The target is a calcineurin-like phosphoesterase domain-containing protein from Bacillota. Its binding site is a largely hydrophobic surface made mostly of strands and loops, and it includes both ends of the chain. The binder is a minibinder of 80 residues. Nothing here is measured; all structures and effects are computed predictions.

Target sequence: MIFLQNDFYAADNIAICGCRGWVCPGSDEFTQHDNKIYEREMLRLEFSLSAAEKMGFERIVGMMHYPPTNDRMQNSGFTELFSKYKVEKVVYGHLHGKDGYKNGLKGVMNGVEYYLTSLDYLQCKPLQII

Starting binder sequence: RERRVPFEIPVRLSYRGDELRIRVEFFDDNRRLVREFVLPRDDADDDASIFLFRFDGDFTLIIKTPDRIWVLTVDPRDDQ

Structure prediction before any mutation:
């Protein structure tokens, strides 16, 4: 079992980078406390991505628990970081149920492809991303 | 840097006709959960590797063959 915190995991020639994430700015009821957590999670993701780049990985898959955007699919510090480091694919969870799935970014944003991979969304079938 | 080397989990691969079956055991704080997944066989070469990543209460399962990556996020507390 792997915990990604400020680092990456090498899966052959692909680096797995990520952070837990948090709610993004622009969400309803977004507080100053949420912003502290959000900014801390951005730093954790940046350390993870920069560690993989420093080791010479050219192919990076991103992983988060929380969605990388708010429910209006606006750019966030997370999506900016993924684009900056030319991350190929990003997977995330957290969102469940039919009404929850609508709130997650899916498809390409700024050259990065985003996938919701929660079990109920995928109907218990692993999703091929590469 | 607070984490040590990644941990591996119990995984079994088996072939059945055109299928690759993957059996994974998840341990949470409360119990063992066993899940089986089925992939098309021609996507599962001899060198399939399986990785389990944890954030909060969820596990993200990565299944890697030489040319392909499959992903699924599982909550071990979910009995579905």
């Amino acid at each position: 079992m792997i915990f990604l915190q400020n680092d990456f995991y090498a899966a052959d020639n692909i680096a797995i980078c990520g952070c837990r994430g948090w709610v993004c700015p622009g969400s309803d009821e977004f507080t100053q406390h949420d912003n502290k957590i959000y900014e801390r999670e951005m730093l954790r993701l940046e350390f993870s991505l920069s560690a993989a780049e420093k080791m010479g990985f050219e192919r990076i898959v991103g992983m988060m628990h929380y969605p990388p955007t708010n429910d209006r699919m606006q750019n966030s510090g997370f999506t900016e970081l993924f684009s900056k480091y030319k991350v190929e694919k990003v997977v995330y969870g957290h969102l469940h149920g039919k009404d929850g799935y609508k709130n997650g970014l899916k498809g390409v944003m700024n050259g990065v492809e985003y996938y919701l991979t929660s079990l109920d969304y995928l109907q218990c079938k692993p999703l091929q991303i590469i | 840097r607070e984490r040590r080397v990644p941990f591996e989990i119990p995984v079994r691969l088996s072939y059945r006709g055109d299928e690759l079956r993957i059996r994974v055991e998840f341990f949470d704080d409360n119990r063992r959960l066993v899940r089986e997944f089925v992939l098309p066989r021609d996507d599962a070469d001899d060198d399939a590797s399986i990785f389990l990543f944890r954030f909060d209460g969820d596990f993200t399962l990565i299944i890697k063959t030489p040319d392909r990556i499959w992903v699924l996020t599982v909550d071990p507390r979910d009995d579905q």

In the starting design, binder strand 4 makes backbone hydrogen bonds with target Ile2 and lays Phe51, Phe53 and Phe55 against the site. Strand 5 covers target Met63 and His65, strand 6 pairs with the target backbone near the C-terminus, and strand 3 rests on target Pro126. Each variant is made from the best design so far and compared with it, and all substitutions are in the binder.

## Variant 1

The Phe37Leu variant is predicted to bind less well than the starting design. Both side chains reach from strand 3 to target Pro126, but a flat aromatic ring may cover the proline better than a branched leucine can. Phe37 stays.

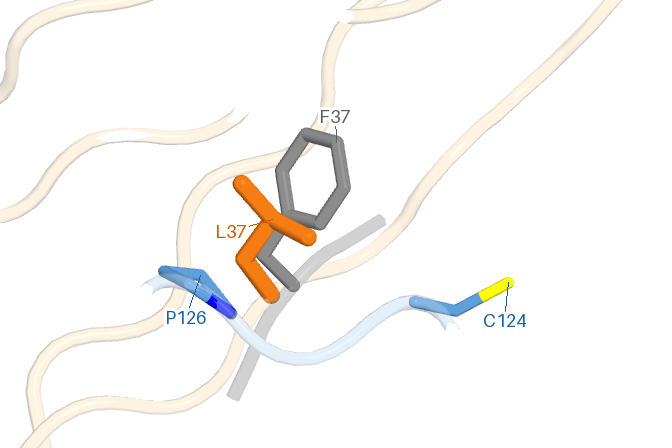
Phe37Leu beside target Cys124 and Pro126, with the old side chain in gray, the new one in orange and target residues in blue. Dashes in these pictures mark polar contacts in a single prediction; a bond that most other predictions lack is treated as absent in the text.

## Variant 2

Introduced together, Pro6Leu and Leu39Phe are a predicted setback for binding. Binder Pro6 lies in a loop with no lasting target contact, while Leu39 on strand 3 touches target Pro126. The variant cannot be placed reliably on the target, so its contacts offer no explanation, and it is discarded.

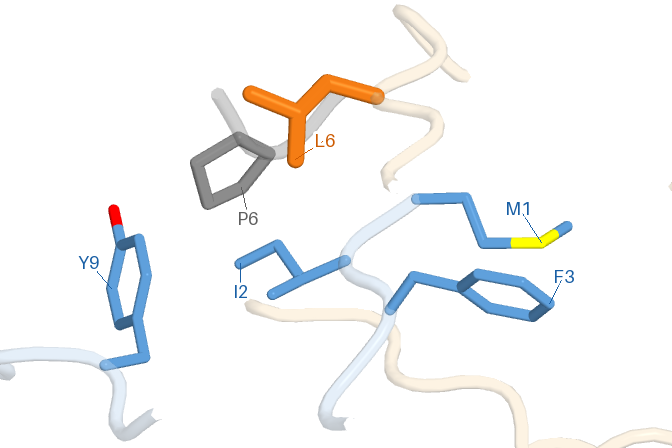
Pro6Leu with target Met1, Ile2, Phe3 and Tyr9.

## Variant 3

The model suggests that Pro6Ile with Ile69Leu leaves affinity about where it was. Binder position 6 still has no regular partner. On strand 6, leucine preserves the packing and backbone hydrogen bonds with target Ile129 and Ile130, as one might expect of an isomer of isoleucine. Elsewhere, binder Phe55 loses touch with target His65. The starting design is retained.

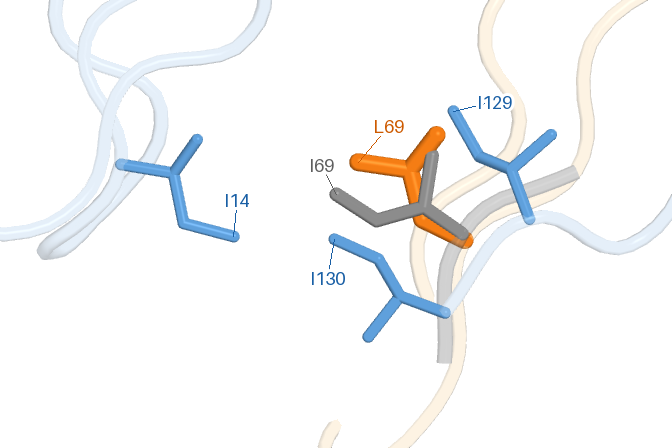
Ile69Leu with target Ile14, Ile129 and Ile130.

## Variant 4

If Asp67Tyr and Val71Ile are made, binding is expected to be severely compromised. Binder Asp67 only grazes target Ile130 from a loop, whereas Val71 on strand 6 fits among target Val91, Thr117 and Ile129. An extra carbon might crowd that space, but the variant has no dependable pose and the tyrosine could also be responsible. Neither is kept.

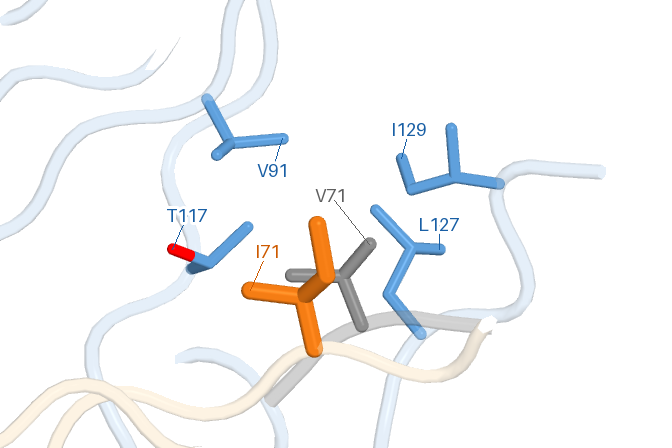
Val71Ile among target Val91, Thr117, Leu127 and Ile129.

## Variant 5

The combination of Pro6Trp, Phe53Leu, Arg54Lys and Ile62Glu is computed to lower affinity sharply and is rejected. No trustworthy complex emerges. In the starting design, binder Phe53 and Ile62 both contact target Ile16 and Met63. Shrinking one and charging the other plausibly disrupts this nonpolar cluster, though the four effects cannot be separated.

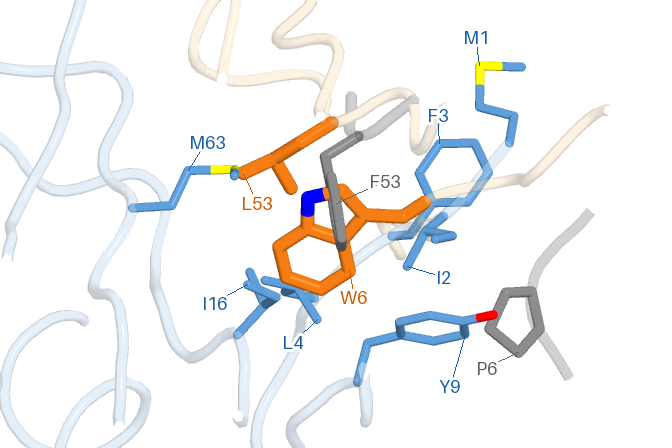
Phe53Leu and Pro6Trp, with the variant laid onto the earlier pose, near target Met1, Ile2, Tyr9, Ile16 and Met63.

## Variant 6

In the prediction, Arg1Gln, Pro6Ile, Phe7Arg and Thr60Ala together seem unfavorable to binding. Binder position 1 remains out of contact, and Ile6 now meets target Met1 and Phe3. However, Arg7 only brushes target Met1, where phenylalanine had packed, and Ala60 nearly loses target Met63. These losses may outweigh the gains, which include new hydrogen bonds from binder Thr73 to the target backbone. The starting design stands.

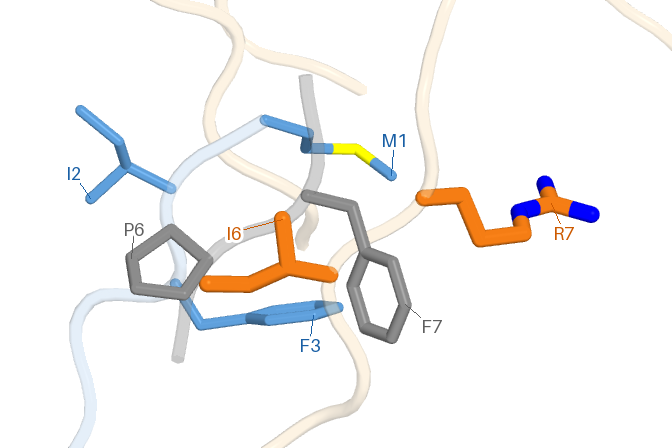
Pro6Ile and Phe7Arg near target Met1, Ile2 and Phe3, with the old binder laid onto the new pose.

## Variant 7

The variant carrying Asp67Glu and Leu72Ile looks, as modelled, like a much better binder than the starting design. Binder Glu67 skims target Ile130 just as aspartate did. On strand 6, Ile72 keeps the contacts with target Leu119, Leu122 and Pro126 and adds Cys124 and Lys125. Isoleucine branches next to the backbone, a shape that suits strands and may fit this patch more closely. The contacts point to position 72, although it is not tested alone. Both substitutions are carried forward.

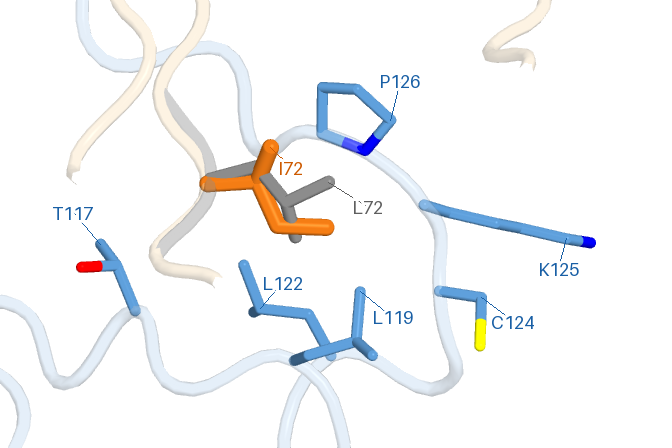
Leu72Ile against target Leu119, Leu122, Cys124, Lys125 and Pro126.

## Variant 8

Introduced into this new background, Phe37Leu is again a setback for predicted binding. The leucine touches target Cys124 and Pro126, and binder Arg35 gains target Leu119, but binder Ile72 loses target Lys125 and binder Ile9 loses target Met1. The ring may help to organize the packing around it, and it is retained.

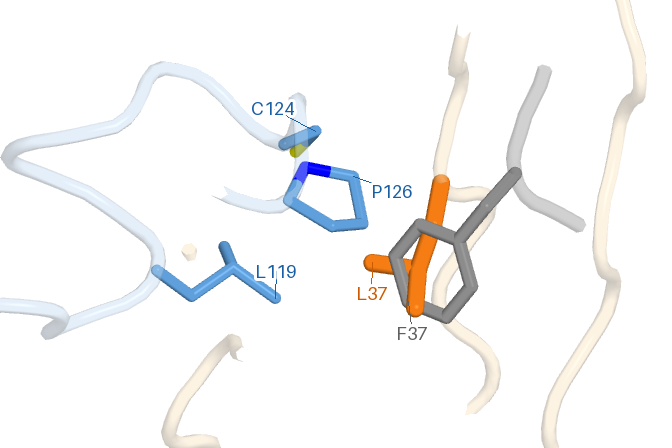
Phe37Leu with target Leu119, Cys124 and Pro126.

## Variant 9

The model suggests that Asp58Asn, Ile62Val, Ile69Leu and Thr73Gln leave affinity higher than before. Binder Asn58 keeps the hydrogen bond to target His65 without the negative charge, Leu69 behaves like its predecessor, and the smaller Val62 draws back from target Ile16 and Met63.

On strand 6, Gln73 gives up the side-chain hydrogen bond to target Thr117 and the backbone bond to target Leu119. In exchange, its longer side chain bonds to target His65 and lies against target Gly93. That reach is a plausible source of the gain, but no substitution is isolated. All four are carried forward.

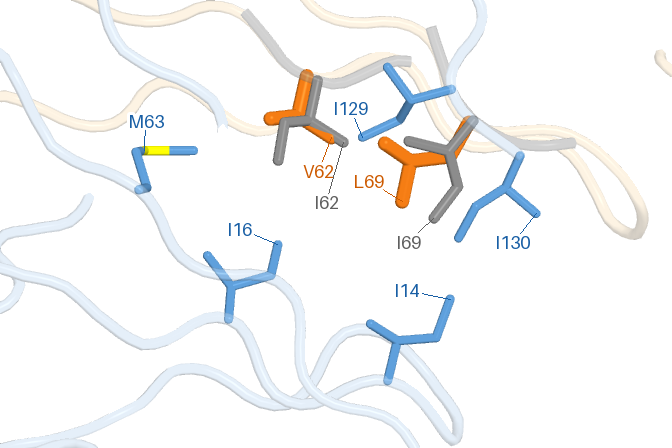
Ile69Leu and Ile62Val with target Ile14, Ile16, Met63, Ile129 and Ile130.

## Variant 10

If Arg4Tyr, Phe55Tyr, Ile72Phe and Asp75Ser are made, predicted binding suffers badly, and the binder's position becomes uncertain. Its loop residues Arg4 and Asp75 had little or no contact to lose. Phe55 and Ile72, by contrast, are well surrounded by the target, so an added hydroxyl on the first or a bulky ring at the second may not fit. The set is dropped.

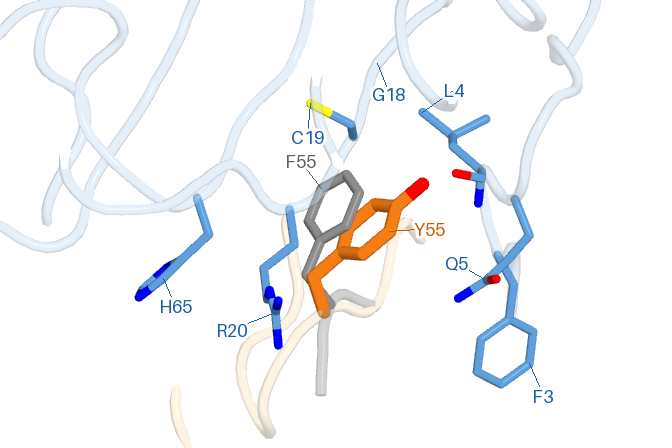
Phe55Tyr, with the variant laid onto the earlier pose, near target Leu4, Cys19, Arg20 and His65.

## Variant 11

The set Phe53Leu, Phe55Trp, Ile63Leu and Lys64Asn is predicted to be strongly affinity-lowering. Both strand 4 positions lose target Met63, and Trp55 also leaves target Arg20 and His65 for Cys17 and Gly18. On strand 5, Leu63 loses target Pro126, and the neutral Asn64 cannot maintain the salt bridge with target Asp12. New polar contacts, including a salt bridge from binder Asp56 to target Arg44, apparently fail to compensate. None of the four is kept.

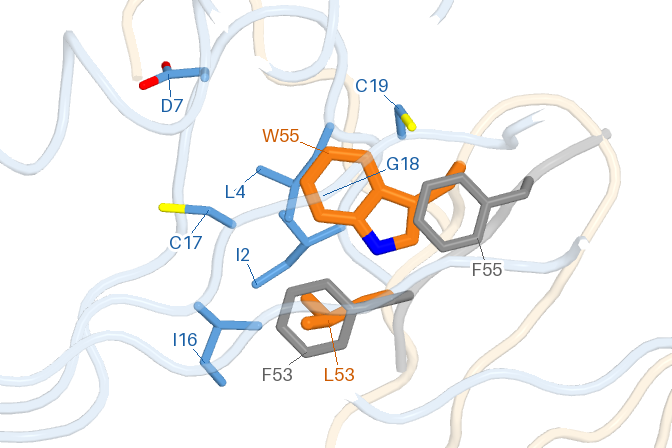
Phe55Trp and Phe53Leu with target Ile2, Leu4, Ile16, Cys17, Gly18 and Cys19.

## Variant 12

Placed in the best design so far, Arg4Leu, Phe53Ser, Arg68Tyr and Gln73His seem highly unfavorable to modelled binding. Binder Leu4 stays out of contact, Tyr68 adds target Ile130, and His73 retains a hydrogen bond to target His65. The likeliest cause is the small, polar Ser53, which abandons target Ile2, Leu4, Tyr9 and Ile16. Neighboring binder Leu52 also loses its backbone bond to target Ile2, suggesting looser strand pairing. The variant is set aside.

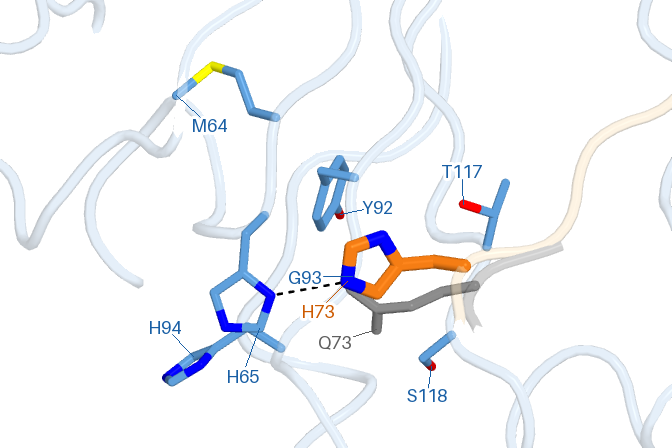
Gln73His near target His65, Gly93, His94 and Thr117.

## Variant 13

With Phe51Leu and Arg68Gln, the computed design looks like a worse binder than the best so far. On strand 4, Leu51 holds target Ile2 and Tyr9 but falls short of Ala11, while binder Gln68 still touches target Gln128. Packing is also lost between binder Lys64 and target Asp12, and between binder Leu69 and target Ile129. Either substitution could contribute, and neither is adopted.

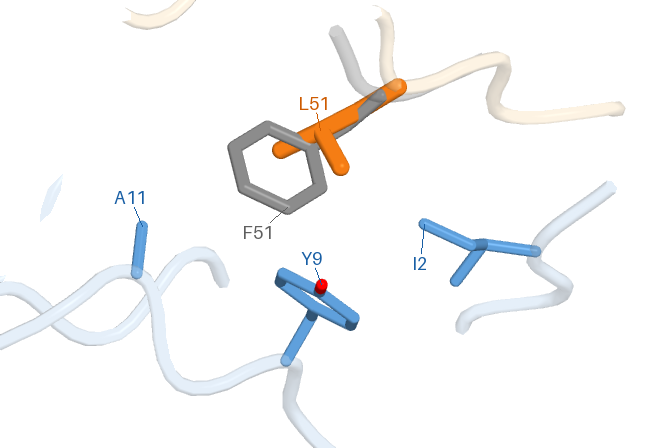
Phe51Leu with target Ile2, Tyr9 and Ala11.

## Variant 14

Introduced alone, Thr60Ile is a predicted setback for binding. Both residues meet target Met63 from strand 5, and the variant even adds packing of binder Arg4 on target Phe3 and binder Val62 on target Met63. The contacts do not explain the decline. Thr60 stays.

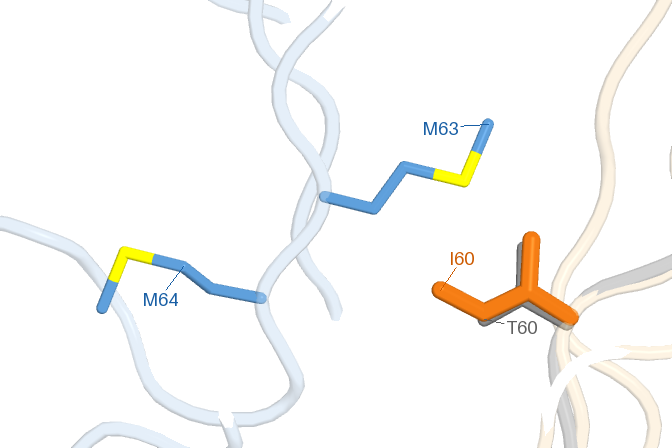
Thr60Ile beside target Met63 and Met64.

## Variant 15

The model suggests that Ile50Ala raises affinity. Neither side chain at this strand 4 position has a persistent target contact. Elsewhere, binder Phe55 gains target Met64 and binder Ile63 loses target Pro126. The effect is therefore probably indirect, perhaps a small change in how the sheet settles on the target. Ala50 is carried forward.

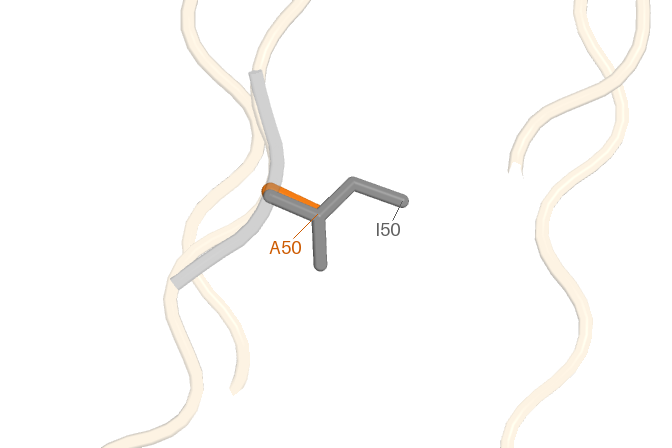
Ile50Ala, with no target residue close enough to be drawn.

## Variant 16

If Phe37Leu and Gln73Thr are made, binding is expected to weaken greatly. Binder Phe37 now spans target Leu119, Cys124 and Pro126, of which leucine keeps only Cys124. Thr73 recovers its earlier bonds to target Thr117 and Leu119 but lacks the one that glutamine now makes to the backbone of target His94. The drop exceeds those for Phe37Leu alone, hinting that Gln73 matters, although the backgrounds differ. Both substitutions are rejected.

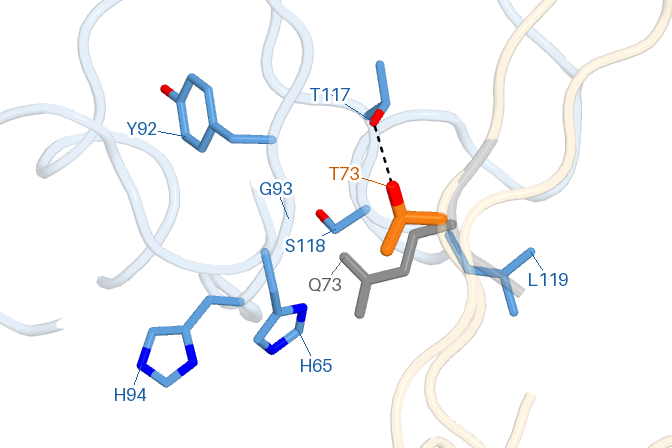
Gln73Thr with target Gly93, His94, Thr117 and Leu119.

## Variant 17

The pair Phe37Leu and Leu52Val is computed to be affinity-lowering. Binder Val52 preserves the backbone bond to target Ile2, but Leu37 loses target Leu119, and binder Phe51, Phe55 and Val62 all shed some packing. This agrees with a preference for the ring at position 37, without excluding a cost from the valine. The best design so far is unchanged.

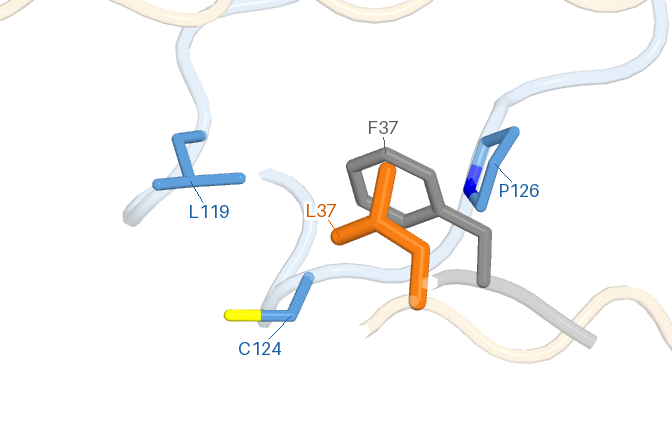
Phe37Leu against target Leu119, Cys124 and Pro126.

## Variant 18

On its own, Phe51Leu seems of little consequence for predicted binding. The leucine again keeps target Ile2 and Tyr9 and loses Ala11, and some packing by binder Val62, Lys64 and Leu69 disappears. The decline in variant 13 may thus reflect Arg68Gln, the combination, or the earlier background with Ile50. Phe51 is retained.

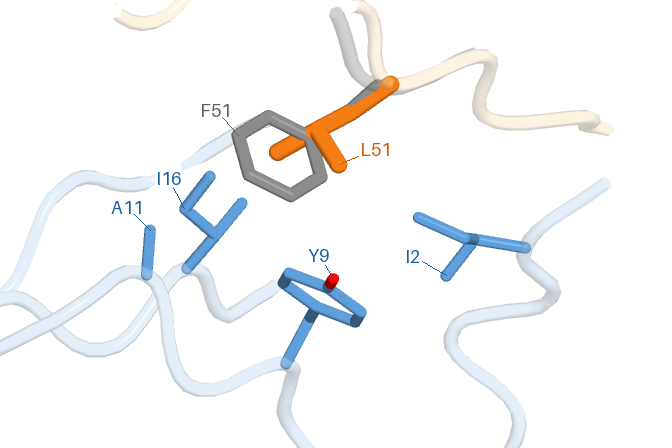
Phe51Leu near target Ile2, Tyr9, Ala11 and Ile16.

## The resulting design

The best design overall is variant 15, which carries Ile50Ala, Asp58Asn, Ile62Val, Asp67Glu, Ile69Leu, Leu72Ile and Thr73Gln. It is predicted to bind far better than the starting design, and its interface is modelled with confidence.

Final binder sequence: RERRVPFEIPVRLSYRGDELRIRVEFFDDNRRLVREFVLPRDDADDDASAFLFRFDGNFTLVIKTPERLWVIQVDPRDDQ

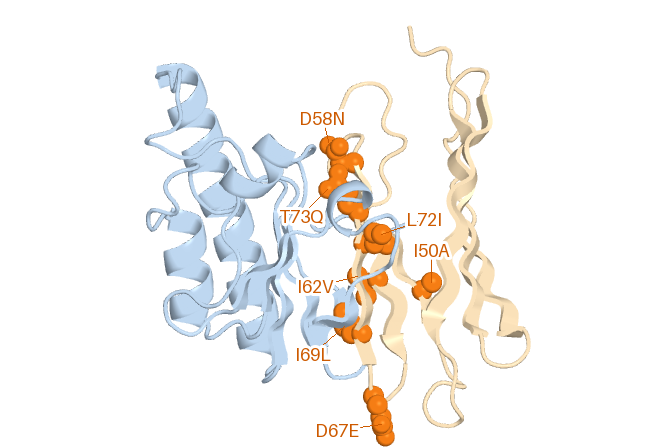
The final complex, with the target in pale blue, the binder in pale orange and side chains that differ from the start as orange spheres.

The predictions favor a binder that pairs its strands with both ends of the target chain and covers the site with closely fitted hydrophobic side chains. On strand 4, they favor phenylalanine at 53 and 55, against target Leu4 and Met63, while position 51 tolerates leucine and position 50 does better with alanine than isoleucine. Around target Pro126, they favor phenylalanine at binder position 37 and, on the evidence of a paired substitution, isoleucine at 72, next to valine at 71. The favored design also has polar partners for the target: binder Lys64 for target Asp12, binder Asp56 for target Arg20, and binder Gln73 for the backbone of target His94.

The clearest substitutions to avoid are Phe37Leu and Thr60Ile, each of which lowers predicted affinity alone. With less certainty, because they occur only in combinations, the predictions also disfavor smaller residues at binder position 53, larger ones at 55, 71 and 72, a charge at 62 and loss of the charge at 64.